The surface this nanobody covers on the CRISPR-associated protein Cas2 is built mainly from two helical stretches, with a short loop and strand residues at its edge. It mixes small and aliphatic side chains with acidic and other polar ones.

The target sequence is: MKYAVVINLDYSSHPQALLGRLWQDIKHGMEEAGFARDGRCFTIQLPREQACALARSVMEQLAAQSEYHAHHIHSYLKDFYGYDVSATTNLLVAPLDGIVVRQERED

The starting nanobody is: QVQLQESGGGLVQPGGSLTLSCAASGYISRNRAIGWFRQAPGKENEGVAAIFEALGILTYADSVKGRFTISRDNAKDTVYLRMNSLKPEDTAIYYCASFTVQNRFSGSAKYWGQGTQVTVSS

Residues are numbered sequentially along each chain, without an antibody numbering scheme. All structures and binding changes described here are computed, and none is measured.

At the start, the binder's CDR1 hydrogen-bonds to target Ser57 and Gln61, while its CDR2 rests against target Gln50 and Leu54. CDR3 covers target Ala33 and Gly34, and binder Arg32 and Lys110 form salt bridges with target Glu32. Each step changes the running best, which is initially this design.

The first step, Arg32His in CDR1, is predicted to destabilize the complex. The binder's arginine pairs with the charge of target Glu32 and hydrogen-bonds to its backbone. Histidine is shorter and mostly neutral, so it probably cannot do both jobs, and the variant has no reliably modelled binding position. Arginine stays.

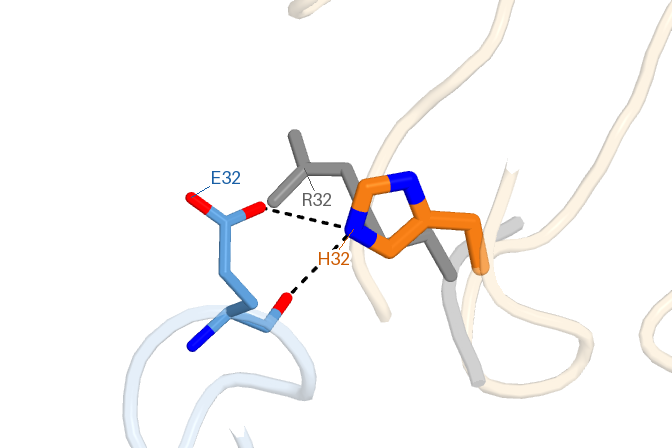
Arg32His beside target Glu32, with the old side chain gray, the new one orange and target residues blue, as in all the close-ups. In every panel, a dashed line is a polar contact in that particular model; only those that persist from model to model count as bonds in the text.

Ile57Leu, in CDR2, leaves predicted affinity essentially unchanged. Both side chains only graze target Gln50, so rearranging the same atoms at this peripheral position seems to matter little. The running best keeps isoleucine.

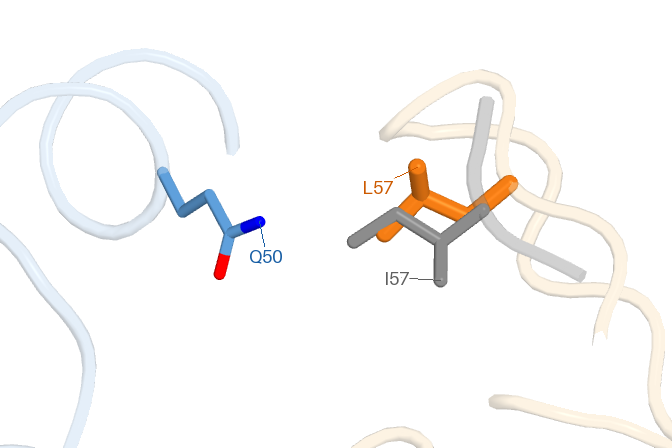
Ile57Leu near target Gln50.

Next come Leu55Ile in CDR2 and Tyr111Ile in CDR3, which together are expected to reduce affinity. Binder Leu55 lies against target Gln50, and binder Tyr111 brushes target Glu32. With the two isoleucines, the model cannot place the nanobody with confidence. The altered branching or the lost phenol ring could be responsible, and neither swap is kept.

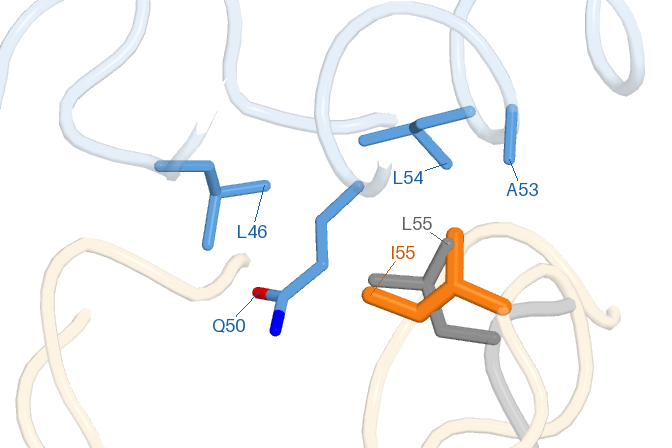
Leu55Ile with target Leu46, Gln50, Ala53 and Leu54.

Tyr27Trp in CDR1, paired with Phe52Trp in CDR2, is predicted to stabilize the complex. The contacts do not explain why. Binder Trp27 gives up the tyrosine's hydrogen bond to target Gln61 without finding a lasting partner, and binder Trp52 only skims target Ala33 and Leu54, where phenylalanine rested firmly on the leucine. Both tryptophans enter the running best, with the credit undivided.

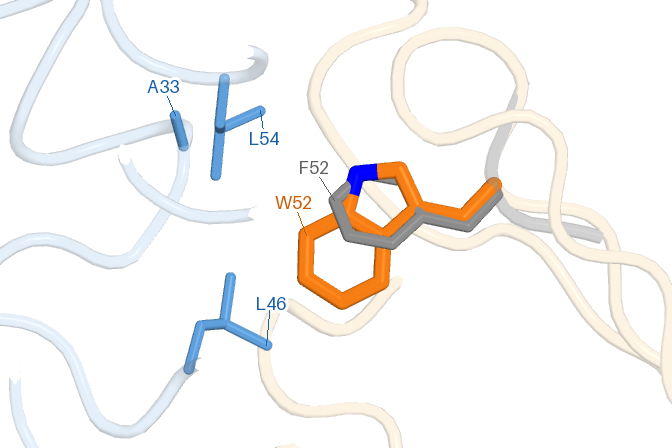
Phe52Trp with target Ala33, Leu46 and Leu54.

With Asn31Thr in CDR1 and Ile57Thr in CDR2, predicted affinity falls sharply. Binder Asn31 nestles among target Ala33, Leu54, Ser57 and Val58 and hydrogen-bonds to Ser57 and Gln61, whereas binder Ile57 hardly meets the target. The variant yields no dependable arrangement. Position 31 is the likelier cause, since threonine may neither reach those polar partners nor fill the space. The pair is dropped.

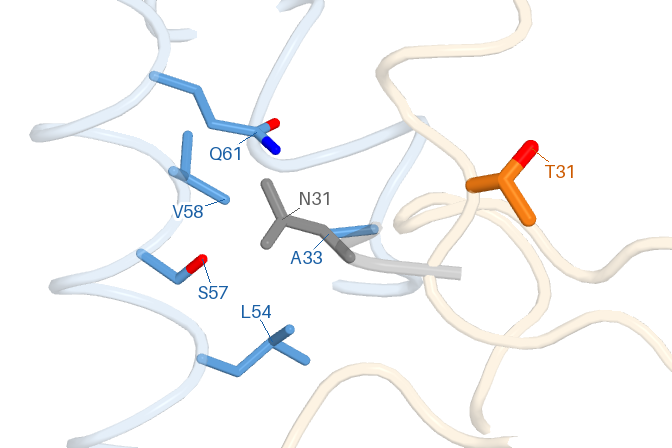
Asn31Thr, overlaid on the earlier design's pose, with target Ala33, Leu54, Ser57, Val58 and Gln61.

The CDR1 swaps Arg30Tyr and Asn31Tyr are predicted to destabilize the complex greatly. Binder Arg30 by now makes only glancing contact with target Ser57 and Gln61, while Asn31 retains its close network. How the double tyrosine variant would sit is uncertain. Two adjacent rings may crowd the loop, or a hydroxyl may be buried without a partner. Both are discarded.

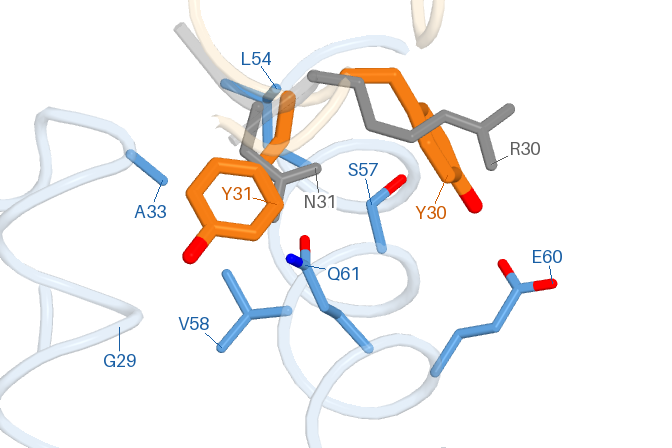
Asn31Tyr and Arg30Tyr facing target residues including Gly29, Ala33, Ser57, Val58 and Gln61.

Combining Arg30Gln and Arg32Pro in CDR1 with Leu55Phe in CDR2 is expected to reduce affinity substantially. The swaps remove a light contact from binder Arg30, the salt bridge from binder Arg32 to target Glu32, and the leucine that lies on target Gln50 and Leu54. No credible binding geometry emerges. Proline is a natural suspect because it carries no charge and constrains the backbone, but it is not tested alone. The running best stands.

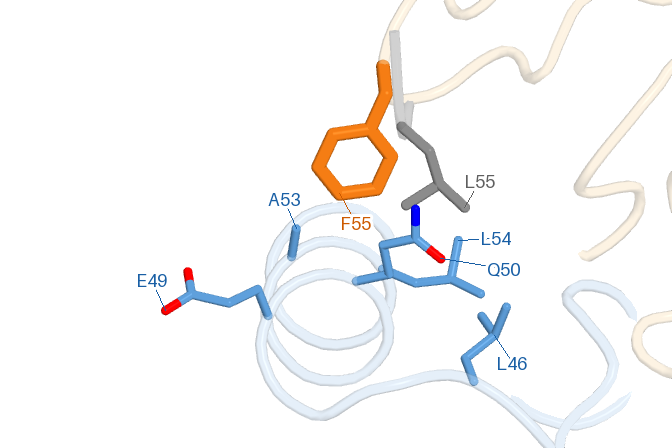
Leu55Phe, superimposed on the earlier design's pose, with target Leu46, Glu49, Gln50, Ala53 and Leu54.

Trp27Tyr and Arg30Pro in CDR1, together with Leu58Ile in CDR2, bring a steep fall in predicted affinity. Binder Trp27 and Leu58 have no persistent target contact and Arg30 has very little, so lost contacts are a poor explanation. The variant cannot be positioned reliably, perhaps because proline distorts CDR1. None of the three is retained.

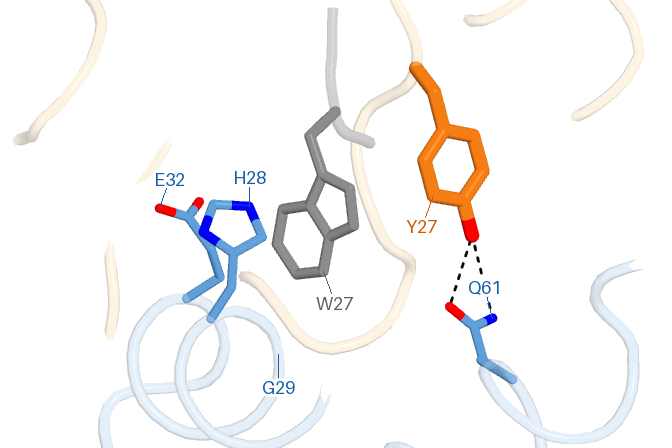
Trp27Tyr near target His28, Gly29, Glu32 and Gln61.

Asn31Phe and Ile34Met in CDR1, made with Thr100Asn in CDR3, are predicted to stabilize the complex greatly. Binder Phe31 trades the asparagine's hydrogen bonds and its contact with target Leu54 for a broad fit against target Gly29, Glu32, Ala33, Ser57, Val58 and Gln61. Glycine and alanine leave room on a helix surface, which a flat, nonpolar ring can plausibly fill. Binder Asn100 still covers target Ala33 and Gly34 and adds a hydrogen bond to the backbone of Glu32. Binder Met34, like the isoleucine before it, makes no regular contact.

The neighbors respond too. Binder Trp27 now settles on target Gln61, Leu62 and Gln65, while binder Ser29 loses its hydrogen bond to Gln61. No single swap can claim the gain, and all three join the running best.

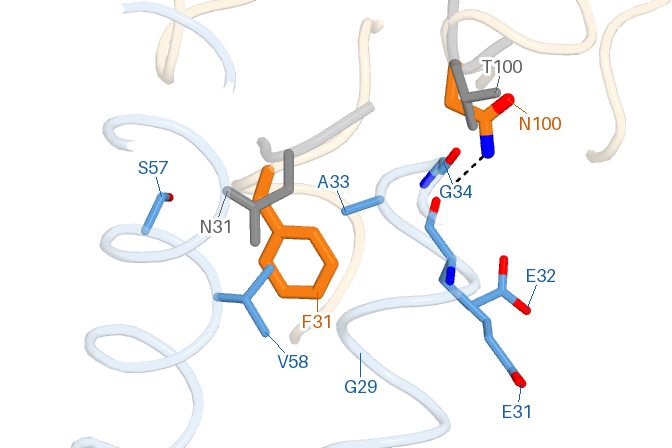
Asn31Phe and Thr100Asn with target Gly29, Glu31, Glu32, Ala33, Gly34, Ser57 and Val58.

Arg104Ala, in CDR3, has no appreciable effect on predicted affinity. Neither side chain engages the target consistently, which suggests that this charge contributes little to the interface. Arginine remains in place.

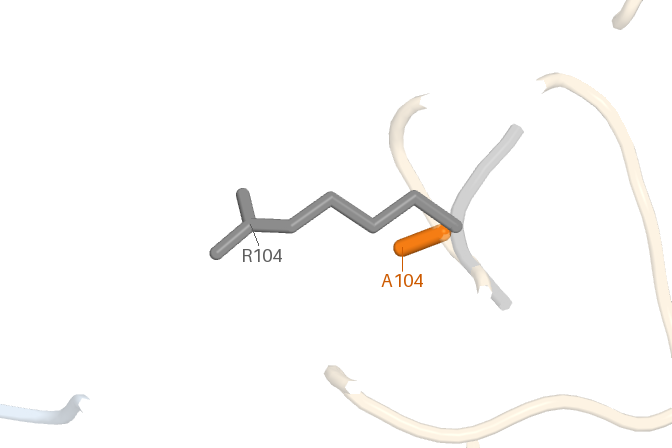
Arg104Ala, with no target residue close enough to be drawn.

Ile28Trp in CDR1 and Trp52Lys in CDR2 are expected to reduce affinity severely. In the running best, binder Ile28 leans on target Glu32 and binder Trp52 has settled onto target Leu54. The model finds no convincing placement for the variant. A bulky ring may not fit at position 28, and lysine would put a charge beside a hydrophobic target residue. Both swaps are set aside.

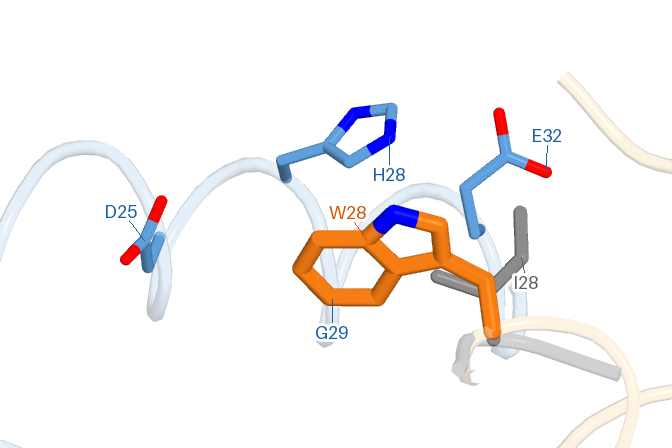
Ile28Trp with target Asp25, His28, Gly29 and Glu32.

Predicted affinity falls a long way with Trp27Val in CDR1, Leu55Thr in CDR2 and Asn100Glu in CDR3. Valine is too small to span target Gly29, Gln61, Leu62 and Gln65 as the tryptophan does, and threonine brings a hydroxyl toward target Leu54. Glutamate cannot donate the asparagine's hydrogen bond and may repel target Glu32. These remain inferences, since the variant's position is unresolved, and the running best is unchanged.

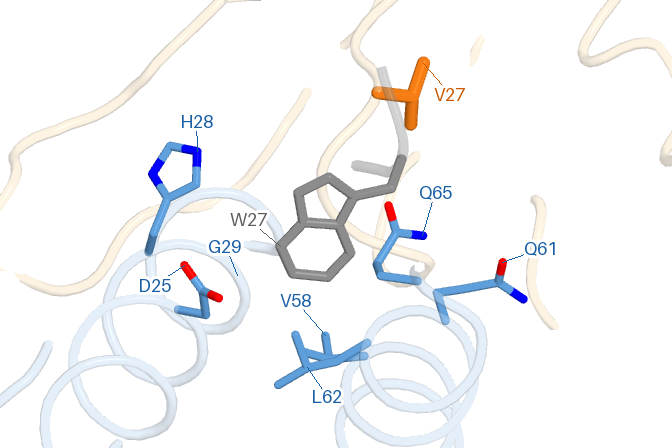
Trp27Val, laid onto the earlier design's pose, with target residues including Gly29, Gln61, Leu62 and Gln65.

Arg30Ala and Phe31Leu, both in CDR1, are predicted to destabilize the complex. Binder Ala30 still meets target Gln61, and binder Leu31 keeps the phenylalanine's partners except target Glu32. Binder Ile28 even gains contact with target His28. Touching similar residues is not the same as fitting equally well: leucine may fill the hollow less completely, though the shortened side chain at position 30 could also contribute. Neither swap is adopted.

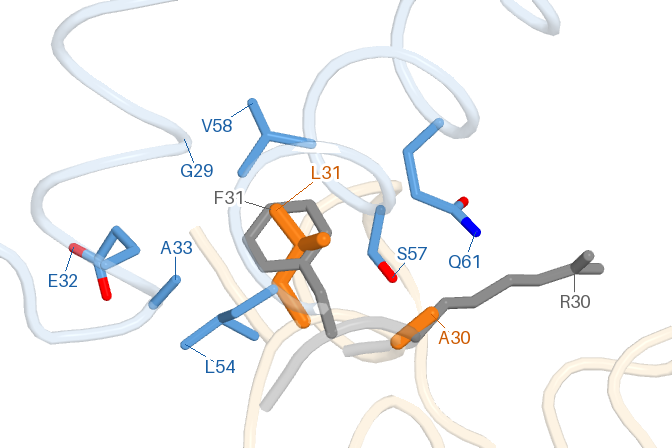
Phe31Leu and Arg30Ala with target Gly29, Glu32, Ala33, Leu54, Ser57, Val58 and Gln61.

Ile28Thr in CDR1, with Ala54Leu and Leu55Val in CDR2, is expected to reduce affinity greatly. Locally, little is lost. Binder Thr28 stays on target Glu32, and the binder's new Leu54 grazes target Leu54 and Ser57 much as alanine did. Binder Val55 holds target Gln50 and Leu54, adding a backbone hydrogen bond to Gln50, and binder Trp27 picks up target His28. However, binder Asn100 loses its hydrogen bond to the target Glu32 backbone, which may signal an unfavorable shift across the interface. The set is rejected.

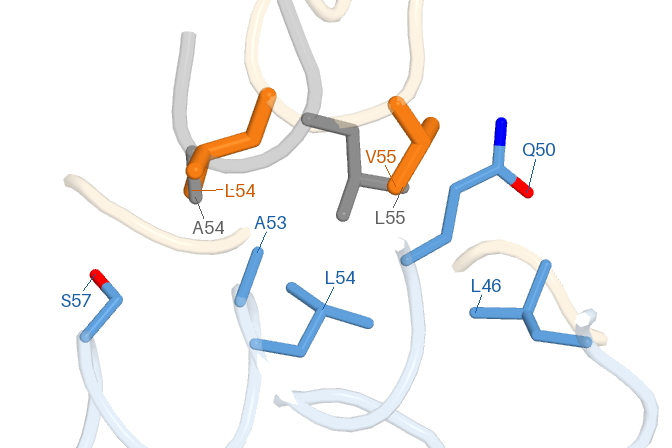
Leu55Val and Ala54Leu with target Leu46, Gln50, Ala53, Leu54 and Ser57.

The CDR3 swap Tyr111Phe is predicted to destabilize the complex markedly. In the running best, the binder's tyrosine both rests on target Glu32 and hydrogen-bonds to it, whereas phenylalanine scarcely reaches it. Because only a hydroxyl is removed, that group appears to secure the ring against the glutamate. Tyrosine is kept.

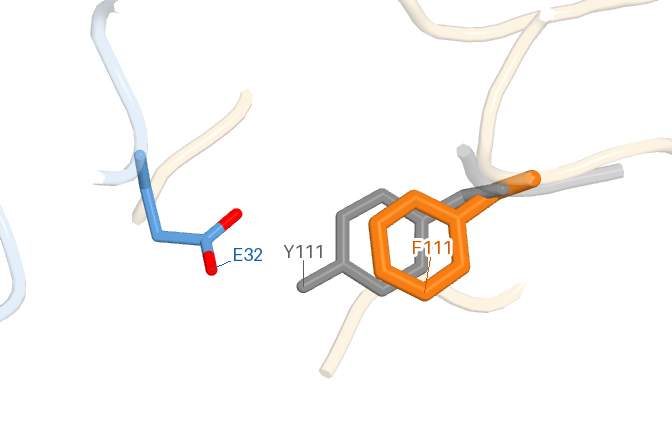
Tyr111Phe beside target Glu32.

With Arg32Ser in CDR1, Leu55Val in CDR2 and Asn100Ser in CDR3, predicted affinity falls heavily. Binder Arg32 and Asn100 both hydrogen-bond to the backbone of target Glu32, and the arginine also supplies a salt bridge. Serines are probably too short to replace them, while valine trims the side chain lying on target Gln50 and Leu54. No trustworthy model of the complex results, and the swaps are not carried forward.

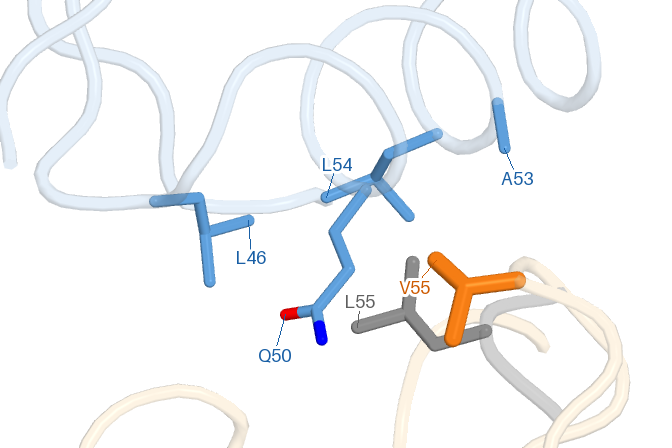
Leu55Val with target Leu46, Gln50, Ala53 and Leu54.

Leu55Val by itself, in CDR2, is expected to enhance affinity. Valine retains the leucine's contacts with target Gln50 and Leu54, and binder Arg30 gains a hydrogen bond to target Gln61. The shorter side chain may let the nanobody seat more comfortably. This result also points to the accompanying swaps as the trouble in the two earlier Val55 variants. Valine joins the running best.

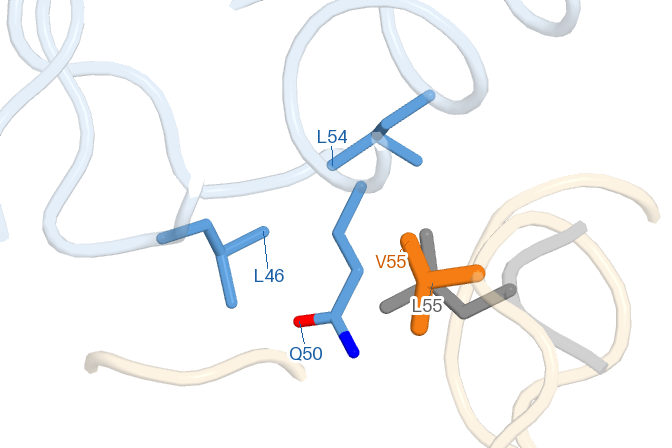
Leu55Val with target Leu46, Gln50 and Leu54.

Arg30Lys in CDR1 and Gln102Arg in CDR3 are predicted to destabilize the complex considerably. Binder Lys30 loses the arginine's hydrogen bond to target Gln61 and only brushes Ser57, Glu60 and Gln61. Binder Arg102 preserves the glutamine's hydrogen bond to the target Gly34 backbone and reaches Ala36, but binder Tyr111 no longer lies closely against target Glu32. The added contact seems not to repay these losses, and both swaps are left out.

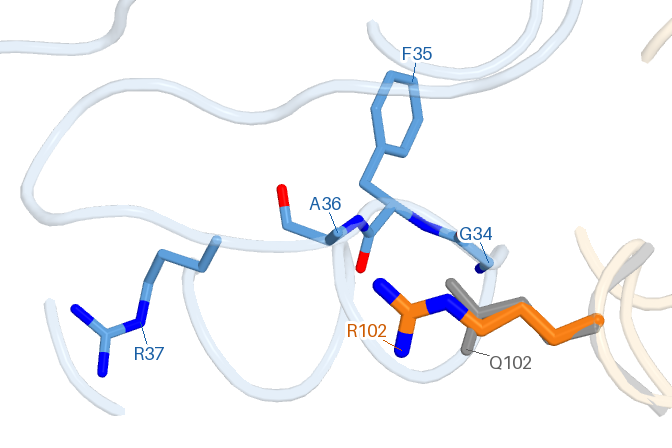
Gln102Arg with target Gly34, Phe35, Ala36 and Arg37.

The best design overall carries Tyr27Trp, Asn31Phe, Ile34Met, Phe52Trp, Leu55Val and Thr100Asn. Its interface is modelled with confidence, and its predicted affinity is far above that of the starting nanobody.

Its sequence is: QVQLQESGGGLVQPGGSLTLSCAASGWISRFRAMGWFRQAPGKENEGVAAIWEAVGILTYADSVKGRFTISRDNAKDTVYLRMNSLKPEDTAIYYCASFNVQNRFSGSAKYWGQGTQVTVSS

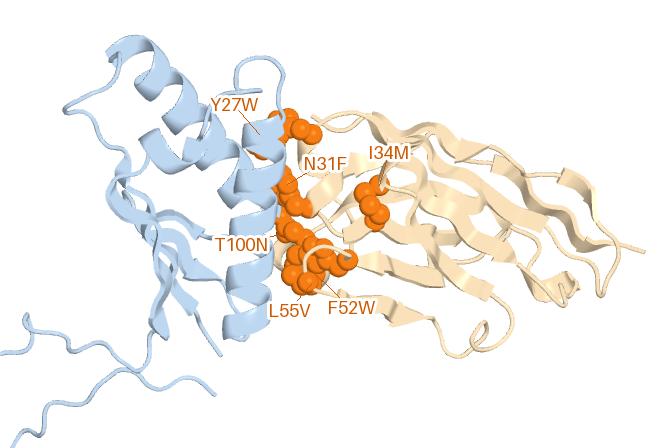
The whole final complex, with the target pale blue, the binder pale orange and side chains that differ from the start as orange spheres.

The predictions favor a binder that surrounds target Glu32 with complementary groups: positive charges at binder positions 32 and 110, a tyrosine hydroxyl at 111, and an asparagine at 100 that donates a hydrogen bond to the target backbone. Beside this polar cluster they favor nonpolar rings, with binder Phe31 over target Gly29, Ala33 and Val58, Trp27 across target Gln61, Leu62 and Gln65, and Trp52 on target Leu54, although these choices are tested only in combination. A compact valine suits binder position 55. At the margins, binder Arg30 bonds to target Gln61, Gln102 bonds to the target Gly34 backbone, and Val101 rests on target Ile44.

The clearest changes to avoid, by these predictions, are replacing binder Arg32 and removing the hydroxyl of Tyr111. Combinations that put proline in CDR1, shrink the interface rings, or bring an acid toward target Glu32 or a charge toward target Leu54 also fare poorly. Binder positions 57 and 104 tolerate the single swaps tried there but show no predicted gain.